Designing a nanobody against a Nocardioides WXG100 protein

The target is a small helical protein from Nocardioides, a member of the WXG100 family.

Target sequence: MSNSMQGMDTDQGREVGQNMGSQAGQVAGMVSSISAMIQGLKWTGSDRETFESDWSGSFAPQANNASQTLEEQGRTLVWHADRQDAASS

Starting nanobody sequence: EVQLVESGGGLVQPGGSLRLSCVGSGRTSSILLMGWYRQAPGQEPEFLARIIVIGMTSYADSVKGRFTISRDLAKSTVYLQMDYLKPEDTAVYYCNAVVEEGLAEAWGQGTQVTVSS

Predicted structure:
């Protein structure tokens, strides 16, 4: 390379951002799949009620929030890459 | 292969309400999540809300309590109800979806929302 690079390698940055988005989608899919399997489980009693409450009230929302964060950060990284490319054109 | 089309944008006065719609077509059974973003000129796109397959929702802090995402599964449609709109909400609003196969994203073309007196 005849000039030193400044800022981001935008191809790499875009790829990382897109992969973060892809992983976010995968986590959202796992939350949905596990929730559906739990709902279909033949199980009765107070232990089931406690398990479902913990899953739907705590774990699943936390996993969903983590998925949202990955999506947002990946989007931000792609935006920075796109902005740098537009400034360099 | 999912296509998204937004509608419902327009001009509204401060304090007003709008309801945006996003109609999906194609292989909509592969959708893992749908959501809404907005972007004002020269600004980073801002996440607003999303809904995953089981109906669980999440919101950006900036719109929590004012915006509500919902869906009609029979119509493959996601809505964004926007209440108490402010001039700062002026932007192009985009619907997106992440699909299971290849974890690819689909985006609509956007709908303009302008909040002005």
């Amino acid at each position: 390379m005849s000039n030193s690079m400044q800022g981001m390698d935008t191809d790499q940055g875009r790829e990382v951002g897109q992969n973060m988005g892809s992983q976010a989608g995968q986590v959202a899919g796992m939350v949905s799949s596990i929730s559906a399997m739990i709902q279909g489980l033949k199980w009765t009693g107070s232990d089931r009620e406690t398990f479902e409450s913990d899953w739907s009230g705590s774990f699943a929302p936390q996993a969903n929030n983590a998925s949202q964060t990955l999506e947002e950060q990946g989007r931000t990284l792609v935006w920075h890459a796109d902005r740098q490319d537009a400034a360099s054109s | 292969e999912v296509q998204l089309v937004e509608s419902g944008g327009g001009l509204v006065q401060p304090g007003g309400s709008l309801r945006l719609s996003c109609v999906g077509s194609g292989r909509t059974s592969s959708i893992l999540l749908m959501g809404w973003y907005r972007q004002a000129p020269g600004q980073e796109p801002e996440f607003l809300a999303r809904i995953i397959v089981i109906g669980m929702t999440s919101y950006a802090d900036s719109v929590k309590g004012r915006f509500t995402i919902s869906r009609d599964l029979a119509k493959s449609t996601v809505y964004l109800q926007m209440d108490y709109l402010k001039p700062e909400d002026t932007a192009v609003y985009y619907c997106n979806a992440v699909v299971e196969e290849g974890l690819a994203e689909a985006w609509g073309q956007g709908t303009q929302v302008t909040v002005s007196s």

The site is a helical surface in two stretches, target residues 17 to 35 and 60 to 83. The first is rich in glycine, alanine and serine, while the second carries larger polar and charged residues, including N64, Q68, E71 and R75. Numbering is sequential along each chain and follows no antibody scheme.

All structures and changes in binding here are a computer model's predictions, not measurements. Edits are always to the nanobody, and each design is compared with the reference, the best design so far, initially the starting sequence.

E105D, in CDR3, gives a predicted gain. E105 forms a salt bridge with target R75 but sits near the like charge of target E71. The shorter aspartate only grazes R75, and nanobody L103 loses its packing on target S22 and Q26. Eased repulsion may contribute, but the contacts do not clearly explain the gain. D105 enters the reference.

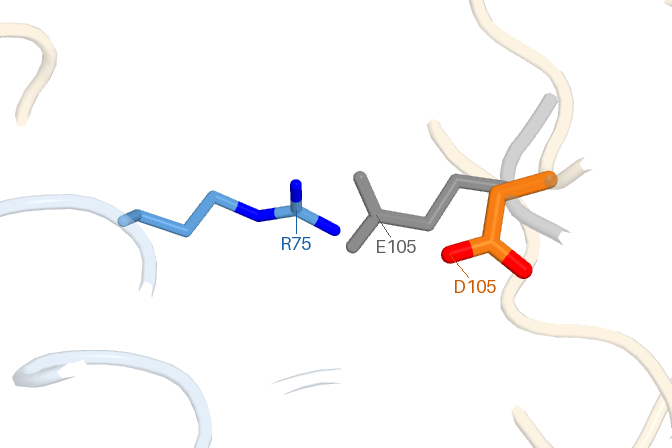
E105D beside target R75, with the old side chain in gray, the new one in orange and target residues in blue. These views use one predicted model apiece and draw its polar contacts as dashes; the description keeps to bonds found in a majority of the models.

With L33N in CDR1, predicted affinity falls sharply. The leucine makes only light contact with target A28 and E71, yet the asparagine version has no reliably modelled pose. A hydrophobic side chain here may support the loop or the edge of the interface.

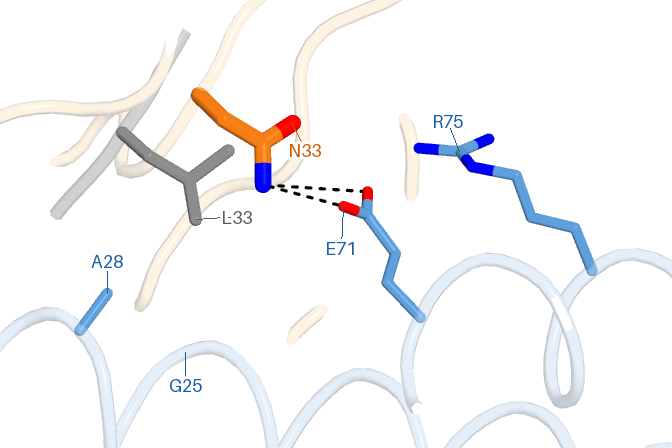
L33N with target G25, A28, E71 and R75.

The CDR2 pair V53N and M56W underperforms badly in silico. N53 gives up most of the valine's packing on target S32. W56 keeps target A60 and P61 but trades N64 for V31. Either the added polarity or the rigid bulk could be responsible.

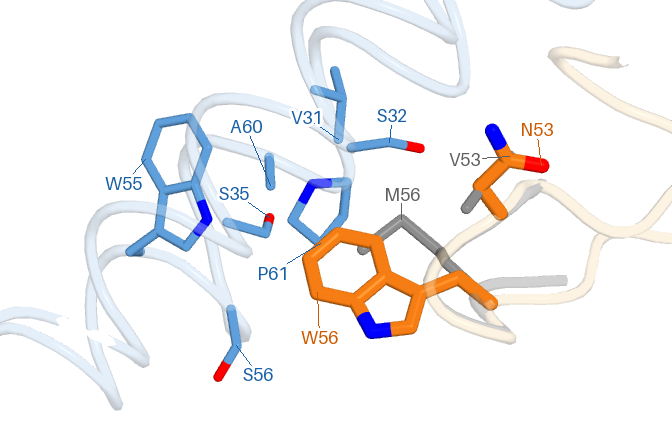
V53N and M56W near target V31, S32, A60 and P61.

V99G, E100P and L103F together raise predicted affinity. None of the three old CDR3 residues holds a steady contact. Now G99 brushes target S22, the P100 backbone hydrogen-bonds to it, and F103 packs against target Q18, G21, E71, G74, R75 and V78, adding a backbone hydrogen bond to Q18. Glycines leave room on a helix surface, which plausibly suits a flat ring, though the credit cannot be divided. All three edits are carried forward.

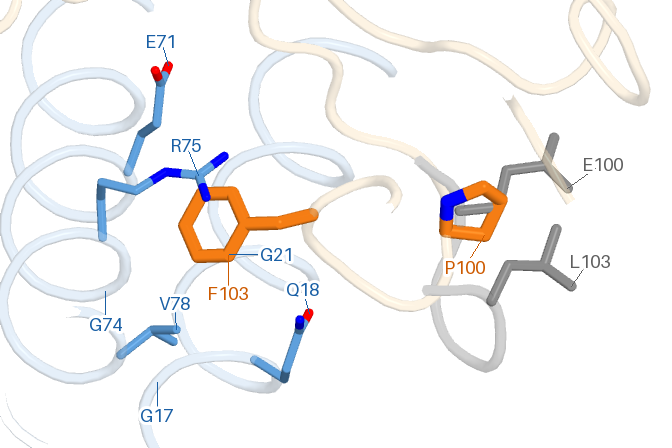
L103F and E100P near target Q18, G21, G74 and V78, with the old binder laid onto the new pose.

Combining L32H, R50T and F103L brings a large predicted loss, and the model cannot place the nanobody with confidence. In the reference, L32 rests on target G25, while R50 hydrogen-bonds to target N64 and S67 and pairs with E71. Threonine has neither that reach nor that charge, and the F103 ring disappears too, so several supports go at once.

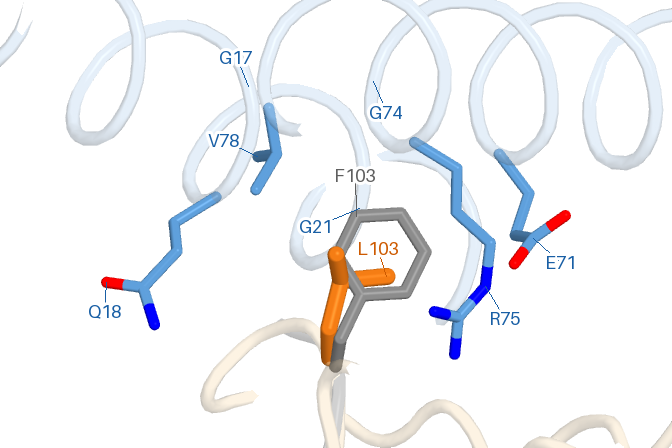
F103L with target Q18, G21, E71, G74, R75 and V78.

L33F, S58I and G99S underperform in silico. F33 packs more fully than leucine on target A24, G25, A28 and E71, and S99 brushes S22 as glycine does. I58 replaces a hydrogen bond to target Q68 with packing on N64, N65 and Q68, while nanobody I54 loses its hydrogen bond to target S32. The extra packing may not repay the lost polar contacts.

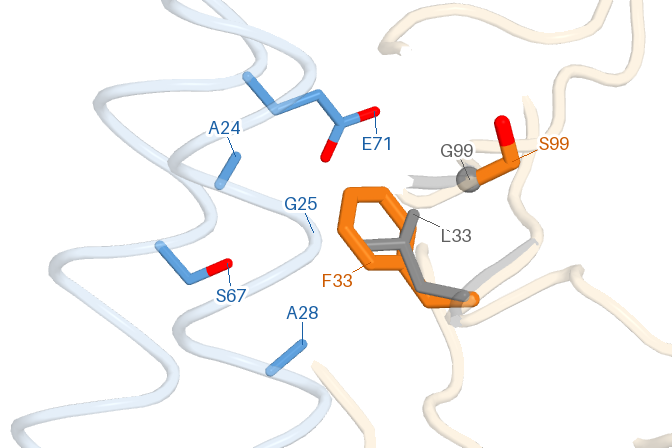
L33F and G99S near target A24, G25, A28 and E71.

Predicted affinity falls with I54V and A104P. V54 keeps the isoleucine's contacts with target S32 and S35, and neither residue at 104 steadily touches the target. However, nanobody N96 and P100 lose hydrogen bonds to target R75 and S22, respectively, which suggests a shift in CDR3.

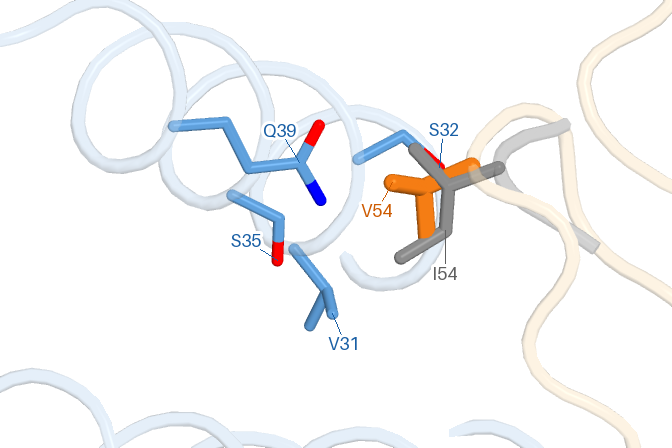
I54V with target V31, S32, S35 and Q39.

L33I, I54V and G99V leave predicted affinity about level. I33 packs on target A24, G25 and A28, V54 preserves the old contacts, and V99 has no steady partner. These aliphatic replacements seem tolerated as a set, and the reference stands.

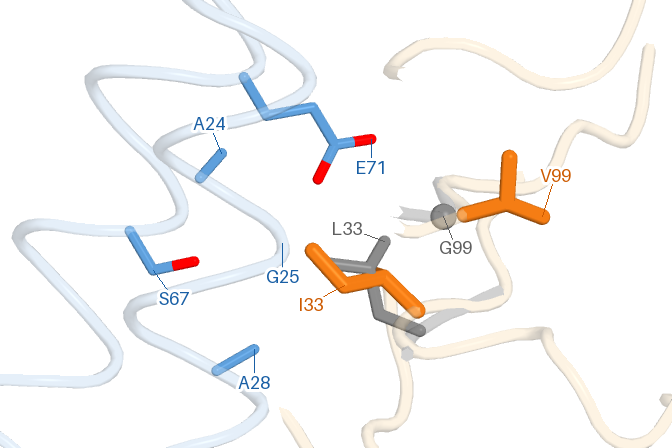
L33I and G99V near target A24, G25 and A28.

I54V alone also makes little predicted difference and is not kept. Both side chains pack on target S32 and S35, and the hydrogen bond to S32 comes from the backbone, so the extra carbon appears dispensable. This points to A104P as the likely cost in the earlier pair.

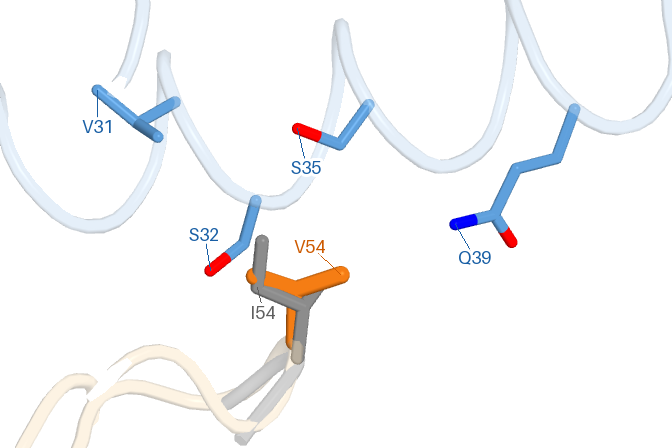
I54V on its own, facing target S32 and S35.

V98L with A104P outperforms the reference in silico. V98 packs on target E71, whereas the longer leucine lies against G25, where the lack of a side chain lets a hydrophobic group approach the helix. P104 still has no steady contact. In the framework, nanobody Y37 and E44 gain hydrogen bonds to target R75 and T76, respectively, although N96 loses its bond to R75 and F103 its bond to Q18. Given the proline's earlier showing, leucine is the likelier contributor. Both edits join the reference.

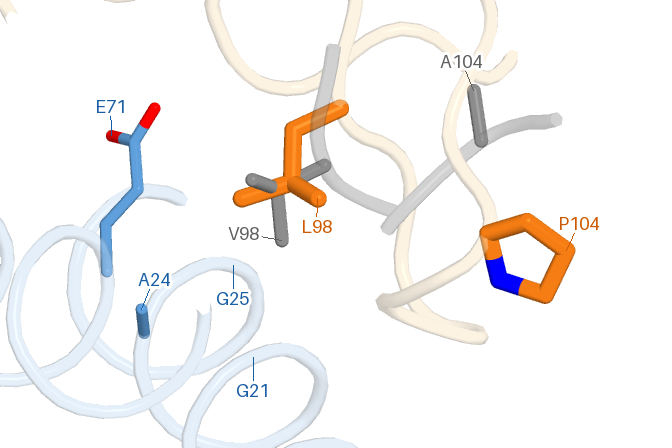
V98L and A104P, with target G21, A24, G25 and E71.

R50H, V53L and M56L produce a steep predicted loss. H50 retains a hydrogen bond to target N64 but loses the others and the salt bridge to E71, as fits a shorter, mostly neutral side chain. L53 scarcely meets target S32, and L56 lets go of P61. All three positions lose contact, so arginine's share is uncertain.

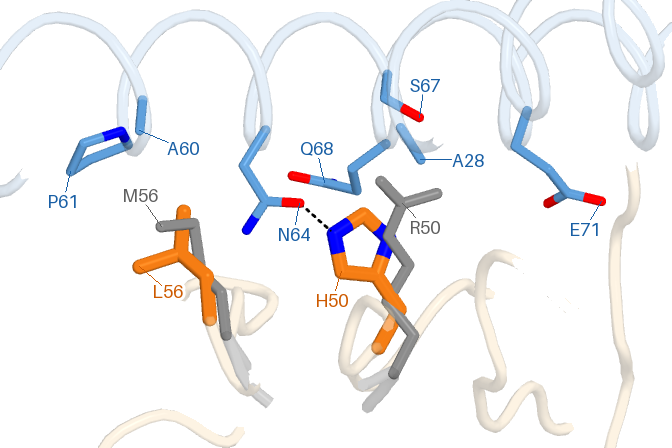
R50H and M56L near target A60, P61, N64, S67 and E71.

For N96H, P100F and F103Y, predicted affinity drops heavily and no dependable pose emerges. The edits alter the nanobody's hydrogen-bond partners for target E71 and S22 and add a hydroxyl to the ring packed against G21 and G74. Crowding is plausible, since every side chain grows, but there are no new contacts to inspect.

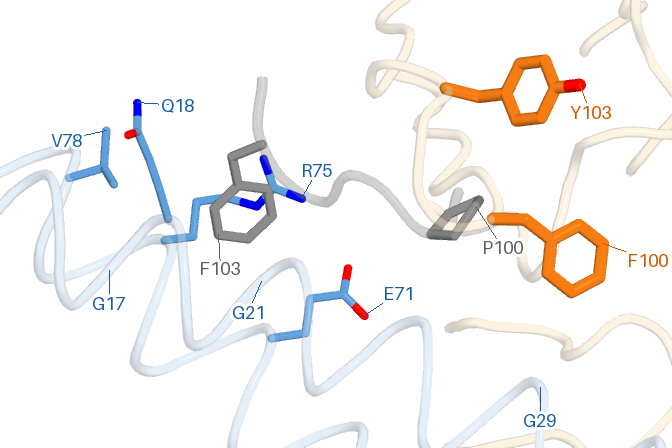
P100F and F103Y near target Q18, G21, R75 and V78, with the variant laid onto the earlier design's pose.

Reverting a single residue, L98V, causes a large predicted loss. Valine only skims target G21, G25 and R75, where leucine packs on G25. Nanobody P100 also loses its hydrogen bond to target S22, and F103 its packing on Q18. This isolates the value of leucine in the loop containing P104, where its reach probably seats the neighboring residues.

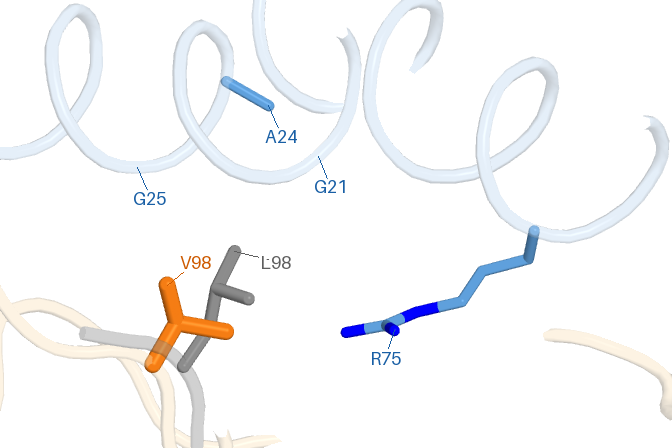
L98V with target G21, A24, G25 and R75.

I52V, T57A and G102A underperform by a wide margin in silico. I52 packs on target A28, V31 and N64, bridging both stretches of the site, while valine makes only glancing contacts. Position 57 stays marginal. A102 adds packing on target G21 and S22, but F103 loses E71. A shortened 52 or a displaced CDR3 could each account for the result.

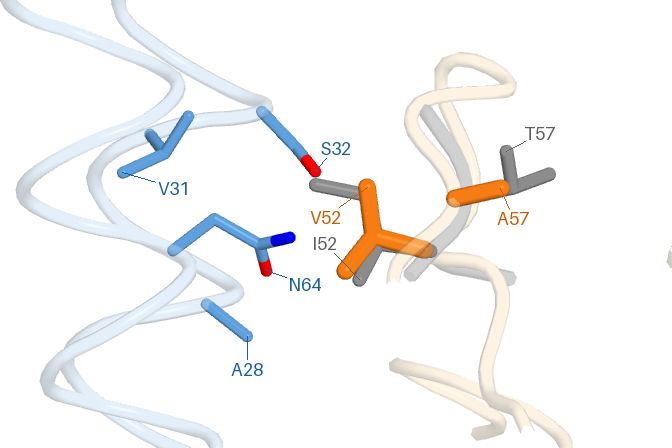
I52V and T57A near target A28, V31, S32 and N64.

With S58R and F103H, the predicted loss is large. R58 exchanges the serine's hydrogen bond to target Q68 for one to N65 and a salt bridge to E72. H103, however, keeps none of the phenylalanine's steady packing. The smaller, more polar ring is the likelier cause, and the new salt bridge does not rescue the design.

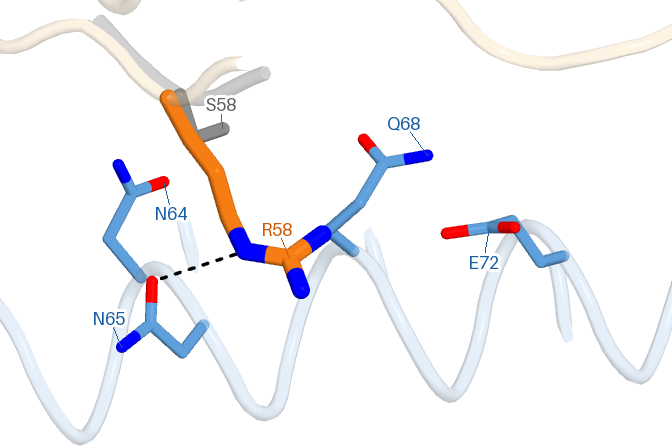
S58R with target N64, N65, Q68 and E72.

Predicted affinity falls steeply with L32F, I54L and D105E. F32 extends from target G25 onto Q26 and G29, and L54 retains S32 and S35. E105 forms the salt bridge to target R75 that D105 also makes in this reference. Nanobody I52 loses target N64, but otherwise the contacts do little to explain so large a drop.

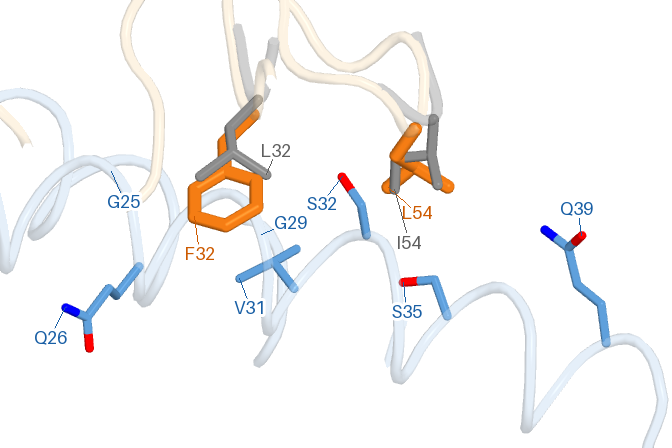
L32F and I54L near target G25, Q26, G29, S32 and S35.

L98G and P100A lead to a major predicted loss. Glycine abandons the packing on target G25, and A100 merely brushes Q26 in place of hydrogen-bonding to S22. Nanobody L32 and I52 lose packing too. Both edits should loosen the loop, and the result agrees with the cost of shortening 98 to valine.

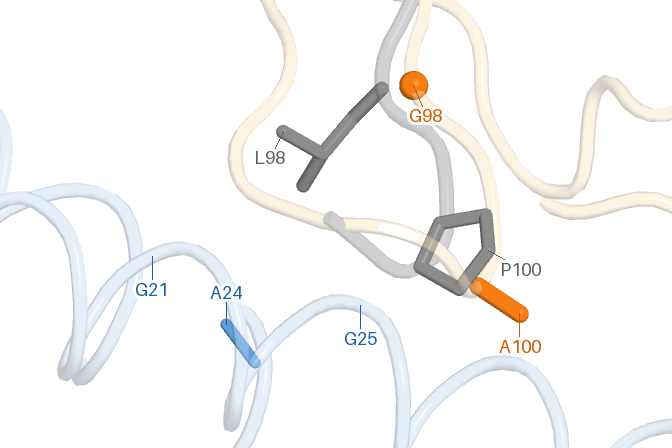
L98G and P100A near target G21, A24 and G25.

D105Y by itself strongly underperforms in silico. Aspartate pairs with target R75 despite the nearby E71, while tyrosine hardly contacts either. The hydrogen bonds from nanobody Y37 to R75 and P100 to S22 also vanish. Removing the like charge is evidently not enough, and a compact acid seems to fit best.

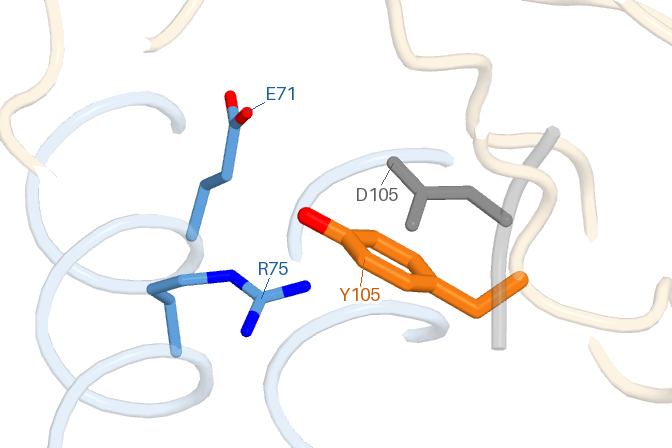
D105Y with target E71 and R75.

I52N, T57I and Y59I lower predicted affinity substantially. N52 only grazes target A28 and S32, surrendering the isoleucine's packing, and nanobody I54 loses its hydrogen bond to S32 and packing on S35. Positions 57 and 59 have little contact before or after, so the polar replacement at 52 is the leading suspect.

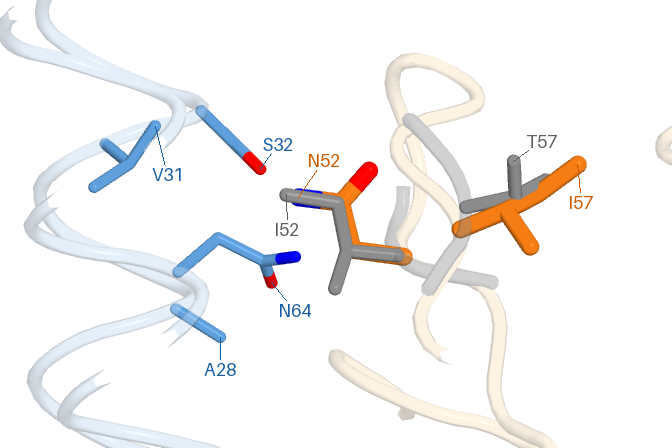
I52N and T57I near target A28, V31, S32 and N64.

The best design carries V98L, V99G, E100P, L103F, A104P and E105D, all in CDR3. It far outperforms the starting nanobody in silico, and its interface is modelled with confidence.

Its sequence: EVQLVESGGGLVQPGGSLRLSCVGSGRTSSILLMGWYRQAPGQEPEFLARIIVIGMTSYADSVKGRFTISRDLAKSTVYLQMDYLKPEDTAVYYCNALGPEGFPDAWGQGTQVTVSS

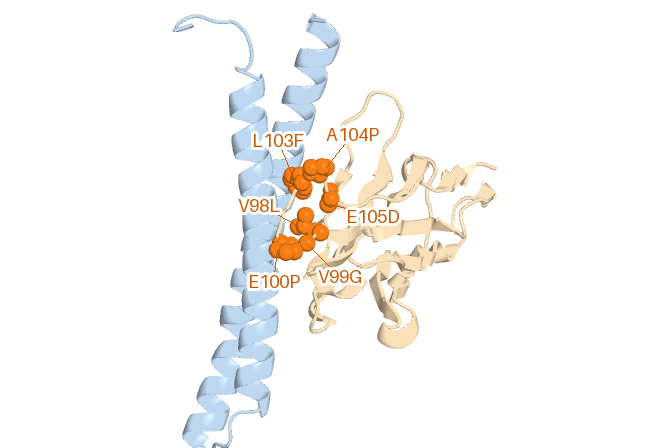
The final complex, with the target in pale blue, the nanobody in pale orange and side chains that differ from the start as orange spheres.

The predictions favor hydrophobic side chains over this target's small residues: leucine at nanobody 98 on target G25, phenylalanine at 103 across G21 and G74, and isoleucine at 52 on A28 and V31. Single edits support L98, whereas the case for F103, I52 and P100, whose backbone bonds to target S22, rests on combined edits. Nanobody 33 appears to need a hydrophobic residue, and 54 accepts isoleucine or valine.

On the polar stretch, the predictions favor keeping nanobody R50 for target N64, S67 and E71, S58 for Q68, N96 for E71, and aspartate at 105 for R75. Framework residues Y37, E44, P45, F47 and W107 complete the interface but are untested. The changes to avoid are shortening 98, placing asparagine at 33 or tyrosine at 105 and, less certainly, replacing R50, I52 or F103. Added bulk at 32, 33 or 58 makes new contacts, but none of the designs carrying it shows a predicted gain.